# Mutating a nanobody against a DUF1398 domain-containing protein

The target, a bacterial DUF1398 domain-containing protein: MFTLDQINDIHKRLGKQASLPEYLKALNAIGVENYYSFIADGHSEYFGKHNQKIVSPPTHKIFTIADKSSRKSMLKHLSLHEQGKTDYFEMSQGLADSGIEKWAFDTNKMTISYYDKQGHALLVEGIE

The starting nanobody, numbered sequentially along the chain: EVQLVESGGGLVQAGGSLRLSCVASGITLRGNLLAWYRQPPGNERDWVATILIGFLRYADSVKGRFTVSRDNAKNTLYLQMNSLEPEDTATYYCWDNKNKIWGQGTLVTVSS

A model of the two together, with the target as the first chain:
């Protein structure tokens, strides 16, 4: 059984000393199997075995998520962010306009995925 | 042969800026989880920043001062370092997590 305090401790400690794979392994070690971040308001949801779920609070004002998704538009906004041309807030608005509801880490498969409102994974990338 | 080669290090006064580059040959960086690490003199190699498609993370000690980015067309990873402090003195390494390779490192020295 993991708690939000345990998750926050991992964020705090590992933000000084740890890579993304180490961070995800630490989450897996306390039982977090899936970590979702929602584009609309920035809240997170953490899932584990036995249907455990913990929700963190929203971090920003509501973006409207477009009903129709566009993989091409999503990839454009992700690329601009990788190039340093947009900050996270600007990228998130672009993802919302592209119909992206959430991104997710799978701590068992070690992947990041981007989902539309219908639950389709428009992009899946390996972390290792 | 697969290589990562860092450049852009040097001597800079506190408060200054440097931009590090890491150029890959023999592999394509697009889509890979890439990272910057640094090794201060006499210390362990510490994580600095990570880039994955759409996801950027920074160590708390560099947030707001350092920016990681990549240019897939040039097969190059960057680290823009602003407001440098003497504590940032280290050899900086790039890391490609998919291929499990390090660069040779570039030395950054920040004088007071």
């Amino acid at each position: 059984m993991f708690t939000l305090d345990q998750i926050n401790d991992i964020h705090k400690r590992l933000g000084k000393q740890a890579s993304l794979p180490e961070y995800l392994k630490a989450l897996n070690a306390i039982g977090v199997e899936n970590y979702y971040s929602f584009i609309a308001d920035g809240h997170s949801e953490y899932f584990g075995k036995h249907n455990q779920k913990i929700v963190s609070p929203p971090t920003h004002k509501i973006f409207t998520i477009a009903d129709k998704s566009s993989r091409k538009s999503m990839l454009k906004h992700l690329s601009l962010h990788e190039q340093g041309k947009t900050d996270y807030f600007e990228m998130s608005q672009g993802l919302a306009d592209s119909g992206i509801e959430k991104w997710a880490f799978d701590t068992n498969k070690m992947t990041i995925s981007y989902y539309d409102k219908q639950g389709h994974a428009l992009l899946v990338e390996g972390i290792e | 042969e697969v290589q990562l080669v860092e450049s852009g290090g040097g001597l800079v006064q506190a408060g200054g800026s440097l931009r590090l580059s890491c150029v890959a040959s023999g592999i394509t960086l697009r889509g890979n989880l890439l990272a910057w690490y640094r090794q201060p003199p006499g210390n362990e190699r510490d994580w600095v920043a990570t880039i994955l498609i759409g996801f950027l993370r920074y160590a708390d000690s560099v947030k707001g001062r350092f920016t990681v980015s990549r240019d897939n067309a040039k097969n190059t990873l960057y680290l823009q370092m602003n407001s440098l402090e003497p504590e940032d003195t280290a050899t900086y390494y790039c890391w490609d997590n998919k291929n499990k390779i390090w660069g040779q490192g570039t030395l950054v020295t920040v004088s007071s």

All structures and changes in binding described here were computed, and none was checked by measurement.

1. The first round combined Gly31→Gln, Leu33→Val and Arg57→Tyr in the nanobody. In CDR1, Gly31 had grazed the target's Glu125 and Leu33 had packed against Leu20 and Pro21, while Arg57 in CDR2 lay lightly along Leu14, Gly15 and Ala18 to Leu20. Once these mutations were made, the predicted interaction was severely undermined, and no reliable pose emerged. Shortening Leu33 may have cost hydrophobic packing, but the three effects could not be separated.

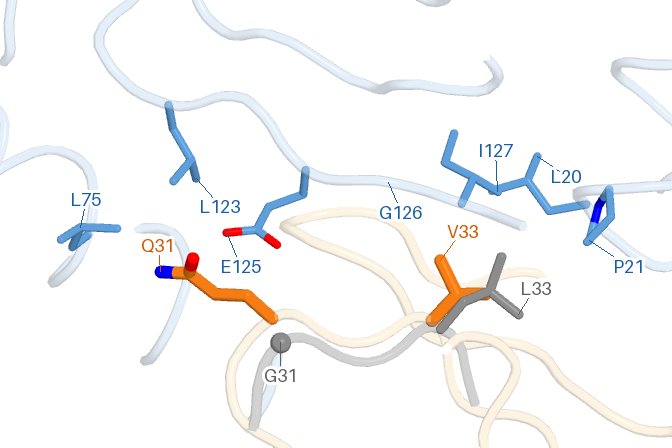
Leu33→Val and Gly31→Gln near the target's Leu20, Pro21 and Glu125, with old side chains in gray, new ones in orange and target residues in blue. Dashes in these pictures mark polar contacts in a single prediction; the text goes by what most predictions agree on, which may be fewer bonds.

2. Ile53→Asp changed a CDR2 residue that packed against the target's Leu78, Glu82, Leu123 and Glu125, and whose backbone hydrogen-bonded to Glu82 and Tyr114. Predicted binding under this mutation was badly impaired. The variant could not be placed with confidence, probably because it brought a carboxylate between two leucines and close to two glutamates.

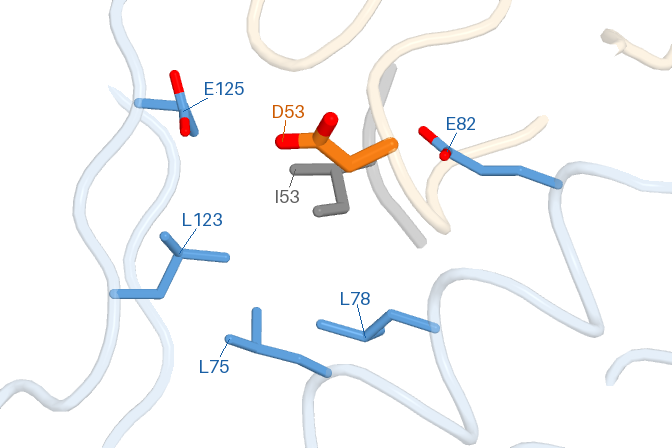
Ile53→Asp laid onto the earlier design's pose, among the target's Leu78, Glu82, Leu123 and Glu125.

3. Next came Thr50→Leu, at a CDR2 position that only brushed the target's Leu20. It helped predicted binding, and the variant became the incumbent. Leu50 made light contact with both Leu14 and Leu20. A little more hydrophobic contact may have suited this pose, although such glancing contacts were a thin explanation for the gain.

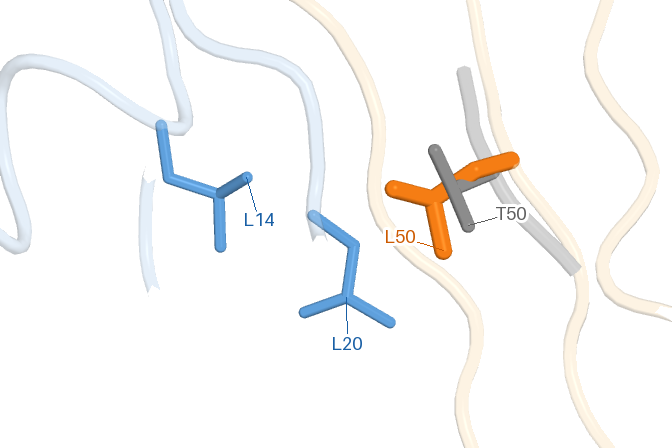
Thr50→Leu beside the target's Leu14 and Leu20.

4. Phe55→Ile removed a CDR2 ring that rested on the target's Leu20, Trp103 and Phe105. With this mutation, the modelled interaction was weakened, and the incumbent stood. Ile55 packed on Trp103 and Ile112 instead. The nanobody's Ile53 traded Leu78 for Ile112, its Gly54 gained a backbone hydrogen bond to Glu82, and its Trp47 lost Gly15. In this version of the loop, the new contacts apparently did not repay the lost packing.

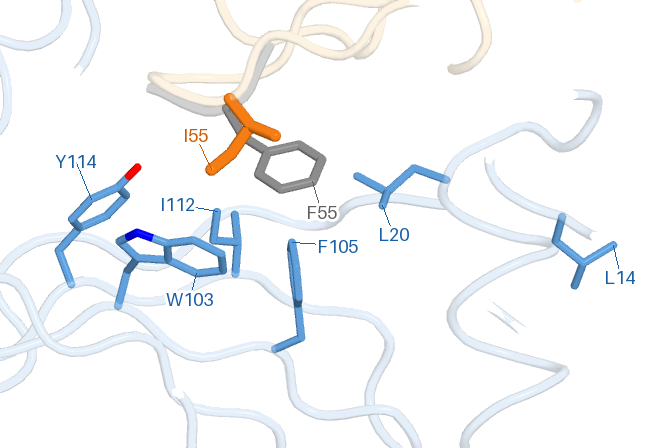
Phe55→Ile with the target's Leu20, Trp103, Phe105 and Ile112.

5. Asn32→Phe, Leu50→Thr and Asn97→Asp were tried together. Asn32 had no steady partner, Leu50 skimmed the target's Leu14 and Leu20, and Asn97 in CDR3 hydrogen-bonded to the backbone of Ile127. Binding was predicted to be greatly impaired, with no dependable pose. Since the starting design had accommodated Thr50, the other two were likelier causes. Aspartate lacks the amide donor of asparagine and would have sat near the target's Glu128, but its effect was not isolated.

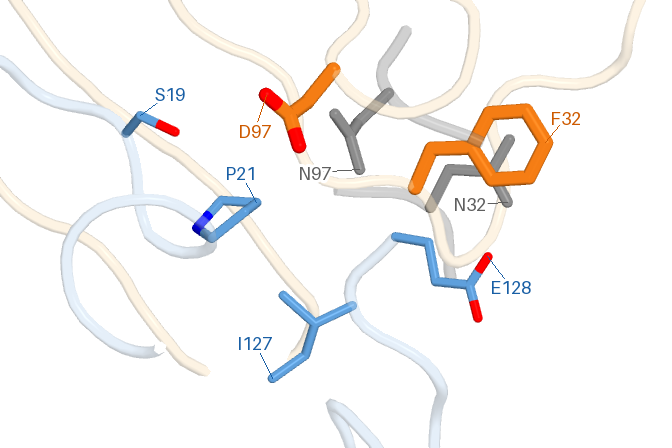
Asn97→Asp and Asn32→Phe, shown with the target's Ser19, Pro21, Ile127 and Glu128.

6. Consider Asn97→Ser, which changed only the residue hydrogen-bonded to the target's Ile127 backbone. It hurt predicted binding and was dropped. Ser97 merely grazed Ile127 and Glu128, and the hydrogen bond was gone. Serine is polar too, but was probably too short to reach the same partner.

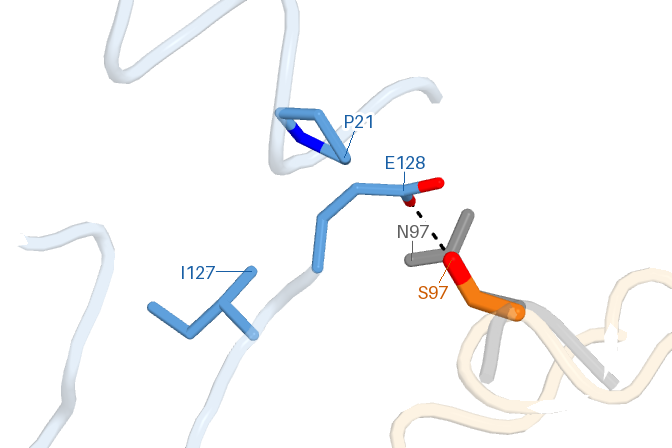
Asn97→Ser near the target's Ile127 and Glu128.

7. This round joined Arg30→Gly, Gly54→Asn and Phe55→Ile. Arg30 had no steady contact, Gly54 lightly touched the target's Leu78, His81, Glu82, Met91 and Tyr114, and Phe55 lay on Leu20, Trp103 and Phe105. Once all three were in place, the predicted interaction was strengthened, giving a new incumbent.

Gly30 also made no steady contact, but Asn54 packed against Leu78, Met91 and Tyr114 and hydrogen-bonded to that tyrosine. Ile55 reached Trp103, Phe105 and Ile112, while the nanobody's Leu52 picked up Leu20 and its Ile53 let go of Leu123. Because Phe55→Ile alone had been unfavorable, the gain seemed to depend on its companions. Asn54, filling space that glycine left empty, was a plausible contributor, though it was never tested alone.

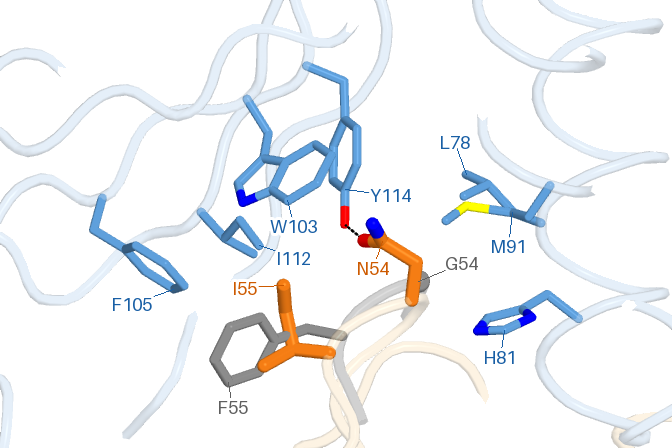
Gly54→Asn and Phe55→Ile against the target's Leu78, Met91, Trp103, Phe105, Ile112 and Tyr114.

8. Leu50→Thr restored the original residue at a position where leucine now packed on the target's Ser19 and Leu20. Computed binding under this mutation was improved, and the variant took over as incumbent. Thr50 hydrogen-bonded to Ser19. Elsewhere in the nanobody, Trp47 gained packing on Ser19, Arg57 on Leu20, and Asp60 formed a backbone-to-backbone hydrogen bond with Lys16. The reversal from round 3 suggested that the remodelled CDR2 sat differently, letting the threonine hydroxyl find a partner it had lacked.

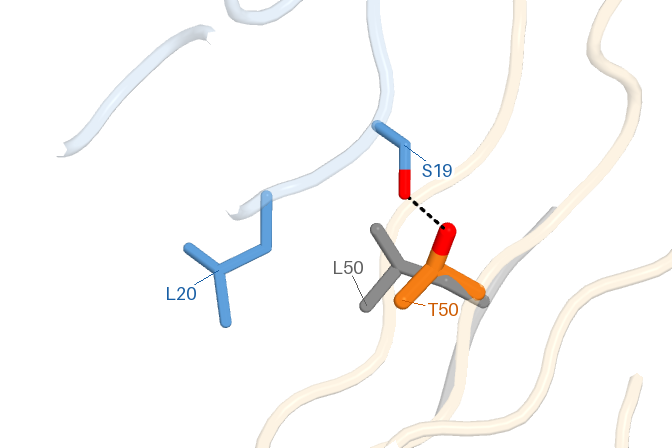
Leu50→Thr next to the target's Ser19 and Leu20.

9. Then came Ile55→Leu, Tyr58→Val and Asn97→Arg. Ile55 had packed on the target's Trp103, Phe105 and Ile112, Tyr58 had grazed Lys16, and Asn97 had bonded to the Ile127 backbone. The set hurt predicted binding considerably. Leu55 kept the same partners, and Val58 had no steady one. Arg97 packed on Pro21 and Glu128 but lacked the hydrogen bond and brought positive charge near the target's Lys25. The nanobody also lost Leu52's packing on Ile112 and Asp60's backbone bond to Lys16. Repulsion and lost bonds probably both mattered, but no one mutation could be blamed.

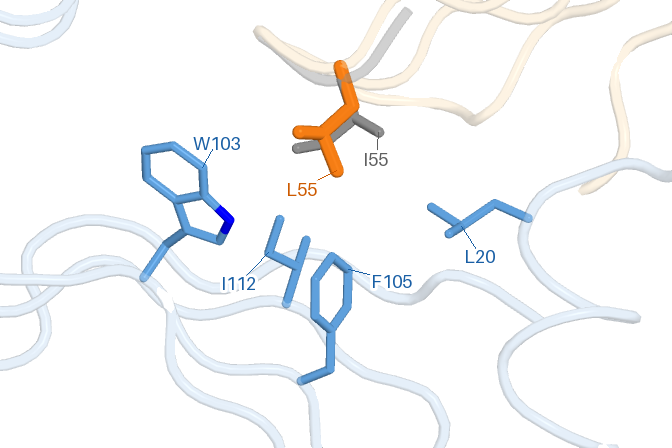
Ile55→Leu with the target's Trp103, Phe105 and Ile112.

10. Leu52→Trp enlarged a CDR2 side chain nestled among the target's Leu20, Ile112 and Ile127. Once it was made, the predicted interaction was sharply undermined, and no credible pose was found. Tryptophan is hydrophobic, so the likely difficulty was fitting its broad, rigid ring into a space that suited leucine.

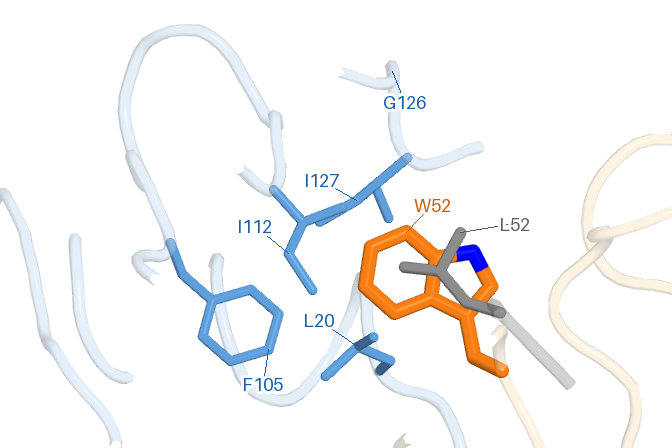
Leu52→Trp among the target's Leu20, Ile112 and Ile127.

11. Leu52→Glu put a charge at the same position, against the target's Leu20, Ile112 and Ile127. Modelled binding was heavily impaired, again without a trustworthy pose. Those aliphatic side chains offered nothing to replace the water a carboxylate would shed. Taken with the tryptophan, this suggested that the site selected for both size and hydrophobicity.

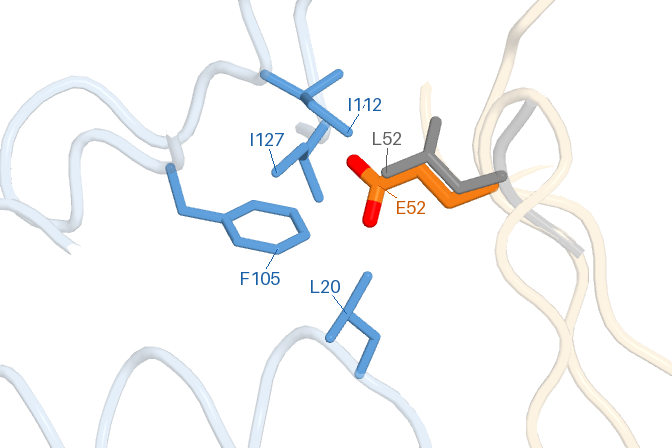
Leu52→Glu laid onto the earlier design's pose, with the target's Leu20, Ile112 and Ile127.

12. Take Tyr58→Arg, at a CDR2 position that just touched the target's Lys16. It reduced predicted binding, so Tyr58 stayed. Arg58 made only a faint contact with Gly15, and the contacts did not explain the loss. A positive charge near Lys16, or less support for the nanobody's own loop, was conceivable.

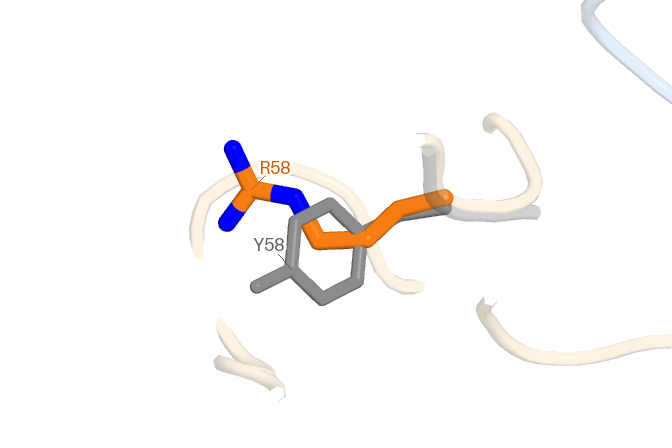
Tyr58→Arg, with no target residue close enough to be drawn.

13. Ile51→Val, Leu52→Met and Leu56→Ile made three conservative changes in CDR2. Ile51 had packed on the target's Glu82, Leu52 on Leu20, Ile112 and Ile127, and Leu56 had brushed His81. With these made, the computed interaction was severely undermined, leaving no reliable pose. All three remained hydrophobic, so shape was the probable issue. That agreed with a close fit at position 52, without singling out the methionine.

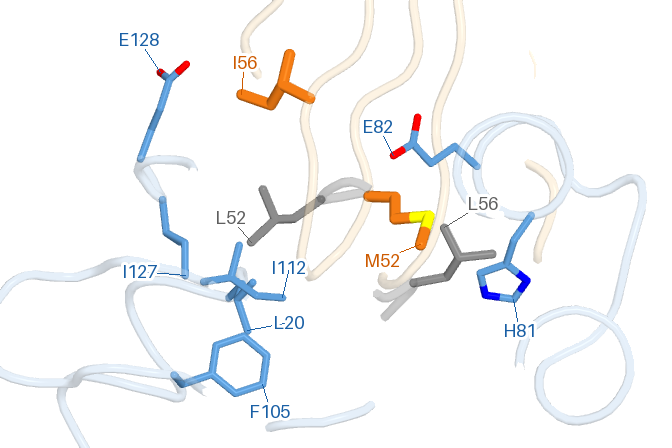
Leu52→Met and Leu56→Ile, shown with the target's Leu20, His81, Ile112 and Ile127.

14. Ile53→Asp was tried again, now in an incumbent whose Ile53 packed on the target's Leu78, Tyr114 and Glu125. Predicted binding under the mutation was greatly impaired, and the complex could not be modelled with confidence. Remodelling the loop had apparently made it no easier to bury an acid beside Glu125.

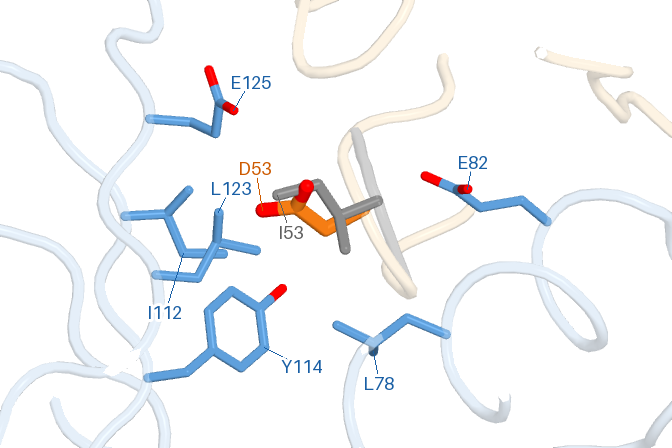
Ile53→Asp laid onto the earlier design's pose, near the target's Leu78, Tyr114 and Glu125.

15. The next set was Asn54→Ile, Leu56→Ser and Arg57→Met. Asn54 had packed on the target's Leu78, Met91 and Tyr114, bonding to the last, and Leu56 had grazed His81. Arg57 had lain on Leu20 and hydrogen-bonded to the backbones of Leu14 and Ala18. The combination hurt predicted binding badly, and no convincing pose resulted. Neither isoleucine nor methionine can make those side-chain hydrogen bonds, a reasonable explanation, though the individual costs remained unknown.

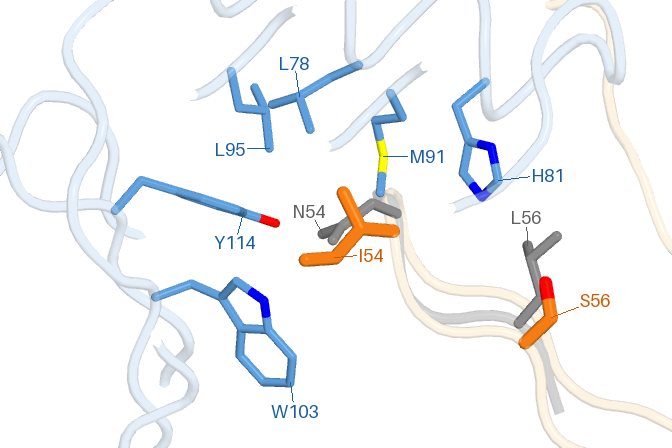
Asn54→Ile and Leu56→Ser near the target's Leu78, His81, Met91 and Tyr114.

16. Ile53→Val trimmed one carbon from the side chain resting on the target's Leu78, Tyr114 and Glu125. Once it was made, the predicted interaction was essentially preserved, and the incumbent kept its place. Val53 retained all three partners, suggesting that a branched, nonpolar side chain mattered more here than the extra carbon.

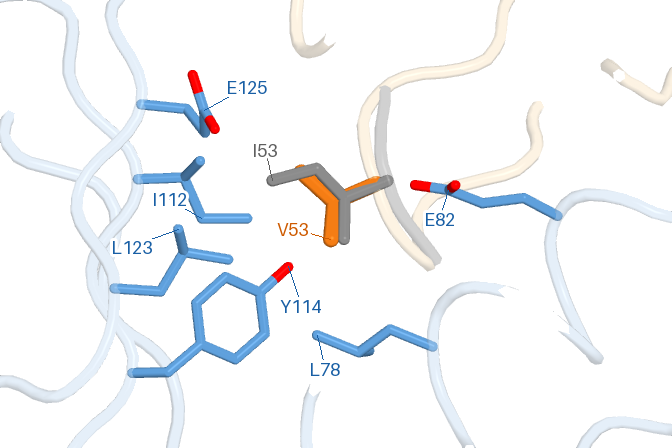
Ile53→Val against the target's Leu78, Tyr114 and Glu125.

17. Arg57→Thr, Tyr58→Thr and Ala59→Leu changed three consecutive CDR2 residues. Arg57 had bonded to the target's Leu14 and Ala18 backbones and packed on Leu20, while the other two skimmed Lys16. Binding was predicted to be severely impaired, with no dependable pose. Threonine was probably too short to replace the arginine's bonds. Every variant lacking Arg57 had fared poorly, but each had carried other mutations too.

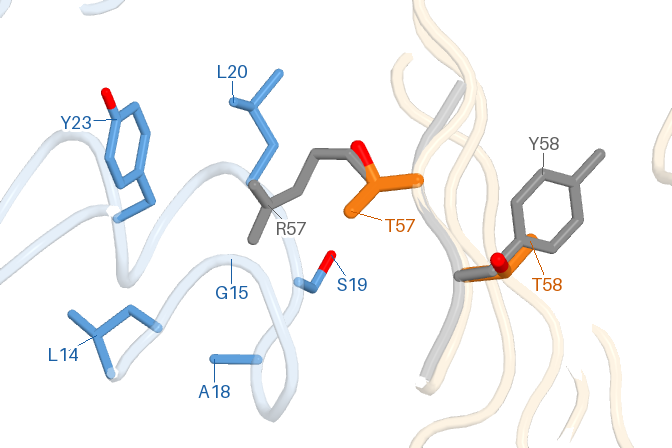
Arg57→Thr and Tyr58→Thr laid onto the earlier design's pose, with the target's Leu14, Ala18 and Leu20.

18. Ile53→Lys placed a positive charge where isoleucine packed on the target's Leu78, Tyr114 and Glu125. It hurt predicted binding greatly, and no credible pose was obtained. The nearby glutamates evidently did not compensate. With valine tolerated and both charges disfavored, the site appeared to need compact nonpolar packing despite its acidic neighbors.

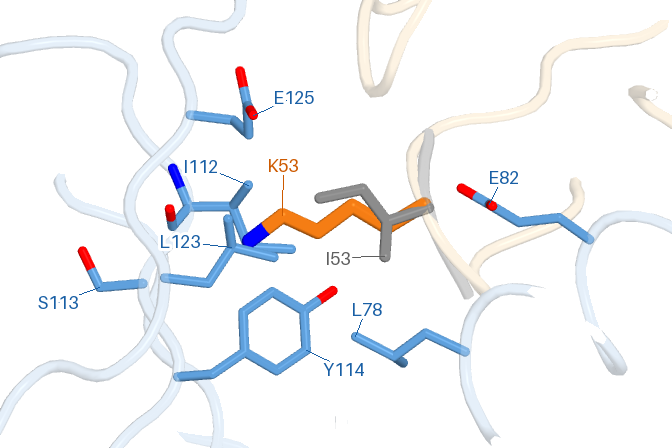
Ile53→Lys laid onto the earlier design's pose, among the target's Leu78, Glu82, Tyr114 and Glu125.

The best design was the incumbent from round 8, with a confidently modelled interface and far better predicted binding than the start. It carried Arg30→Gly, Gly54→Asn and Phe55→Ile, with position 50 back at threonine.

Its sequence: EVQLVESGGGLVQAGGSLRLSCVASGITLGGNLLAWYRQPPGNERDWVATILINILRYADSVKGRFTVSRDNAKNTLYLQMNSLEPEDTATYYCWDNKNKIWGQGTLVTVSS

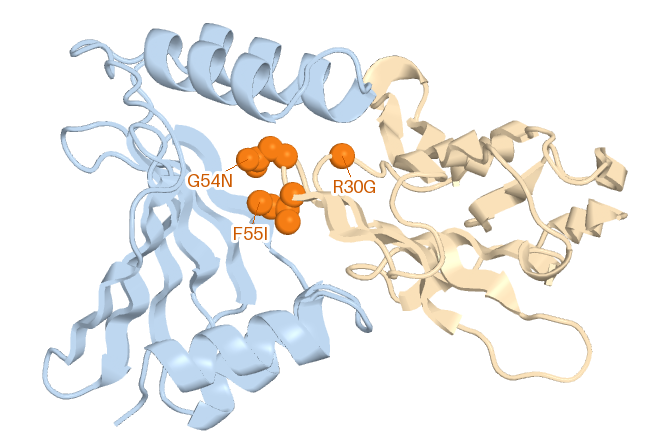
The final complex, with the target in pale blue, the nanobody in pale orange and the side chains that differ from the start as orange spheres.

Against this target, the predictions favored an interface carried by closely fitted CDR2 side chains. They favored leucine at nanobody position 52 against the target's Leu20, Ile112 and Ile127, and isoleucine or valine at 53 against Leu78, Tyr114 and Glu125. Isoleucine at 55 suited Trp103, Phe105 and Ile112 when accompanied by Gly30 and by Asn54, which hydrogen-bonded to Tyr114.

Around that core, the favored design used polar side chains of the right reach: Thr50 to the target's Ser19 (preferred only with the remodelled loop), Arg57 to the Leu14 and Ala18 backbones, and Asn97 to the Ile127 backbone. The nanobody's Leu33 covered Leu20 and Pro21, and its Ile51 packed on Glu82. The framework contributed as well, with Trp47 along Lys16 to Ser19, Ser69 on Gln83, and backbone bonds from Asp60 to Lys16 and Arg70 to Glu82.

The predictions disfavored an acid or a bulky ring at 52, either charge at 53, arginine at 58 and a shorter side chain at 97. Less certainly, since the evidence came from combined mutations, they also argued against charge at 97 and against giving up the hydrogen-bonding side chains at 54 and 57.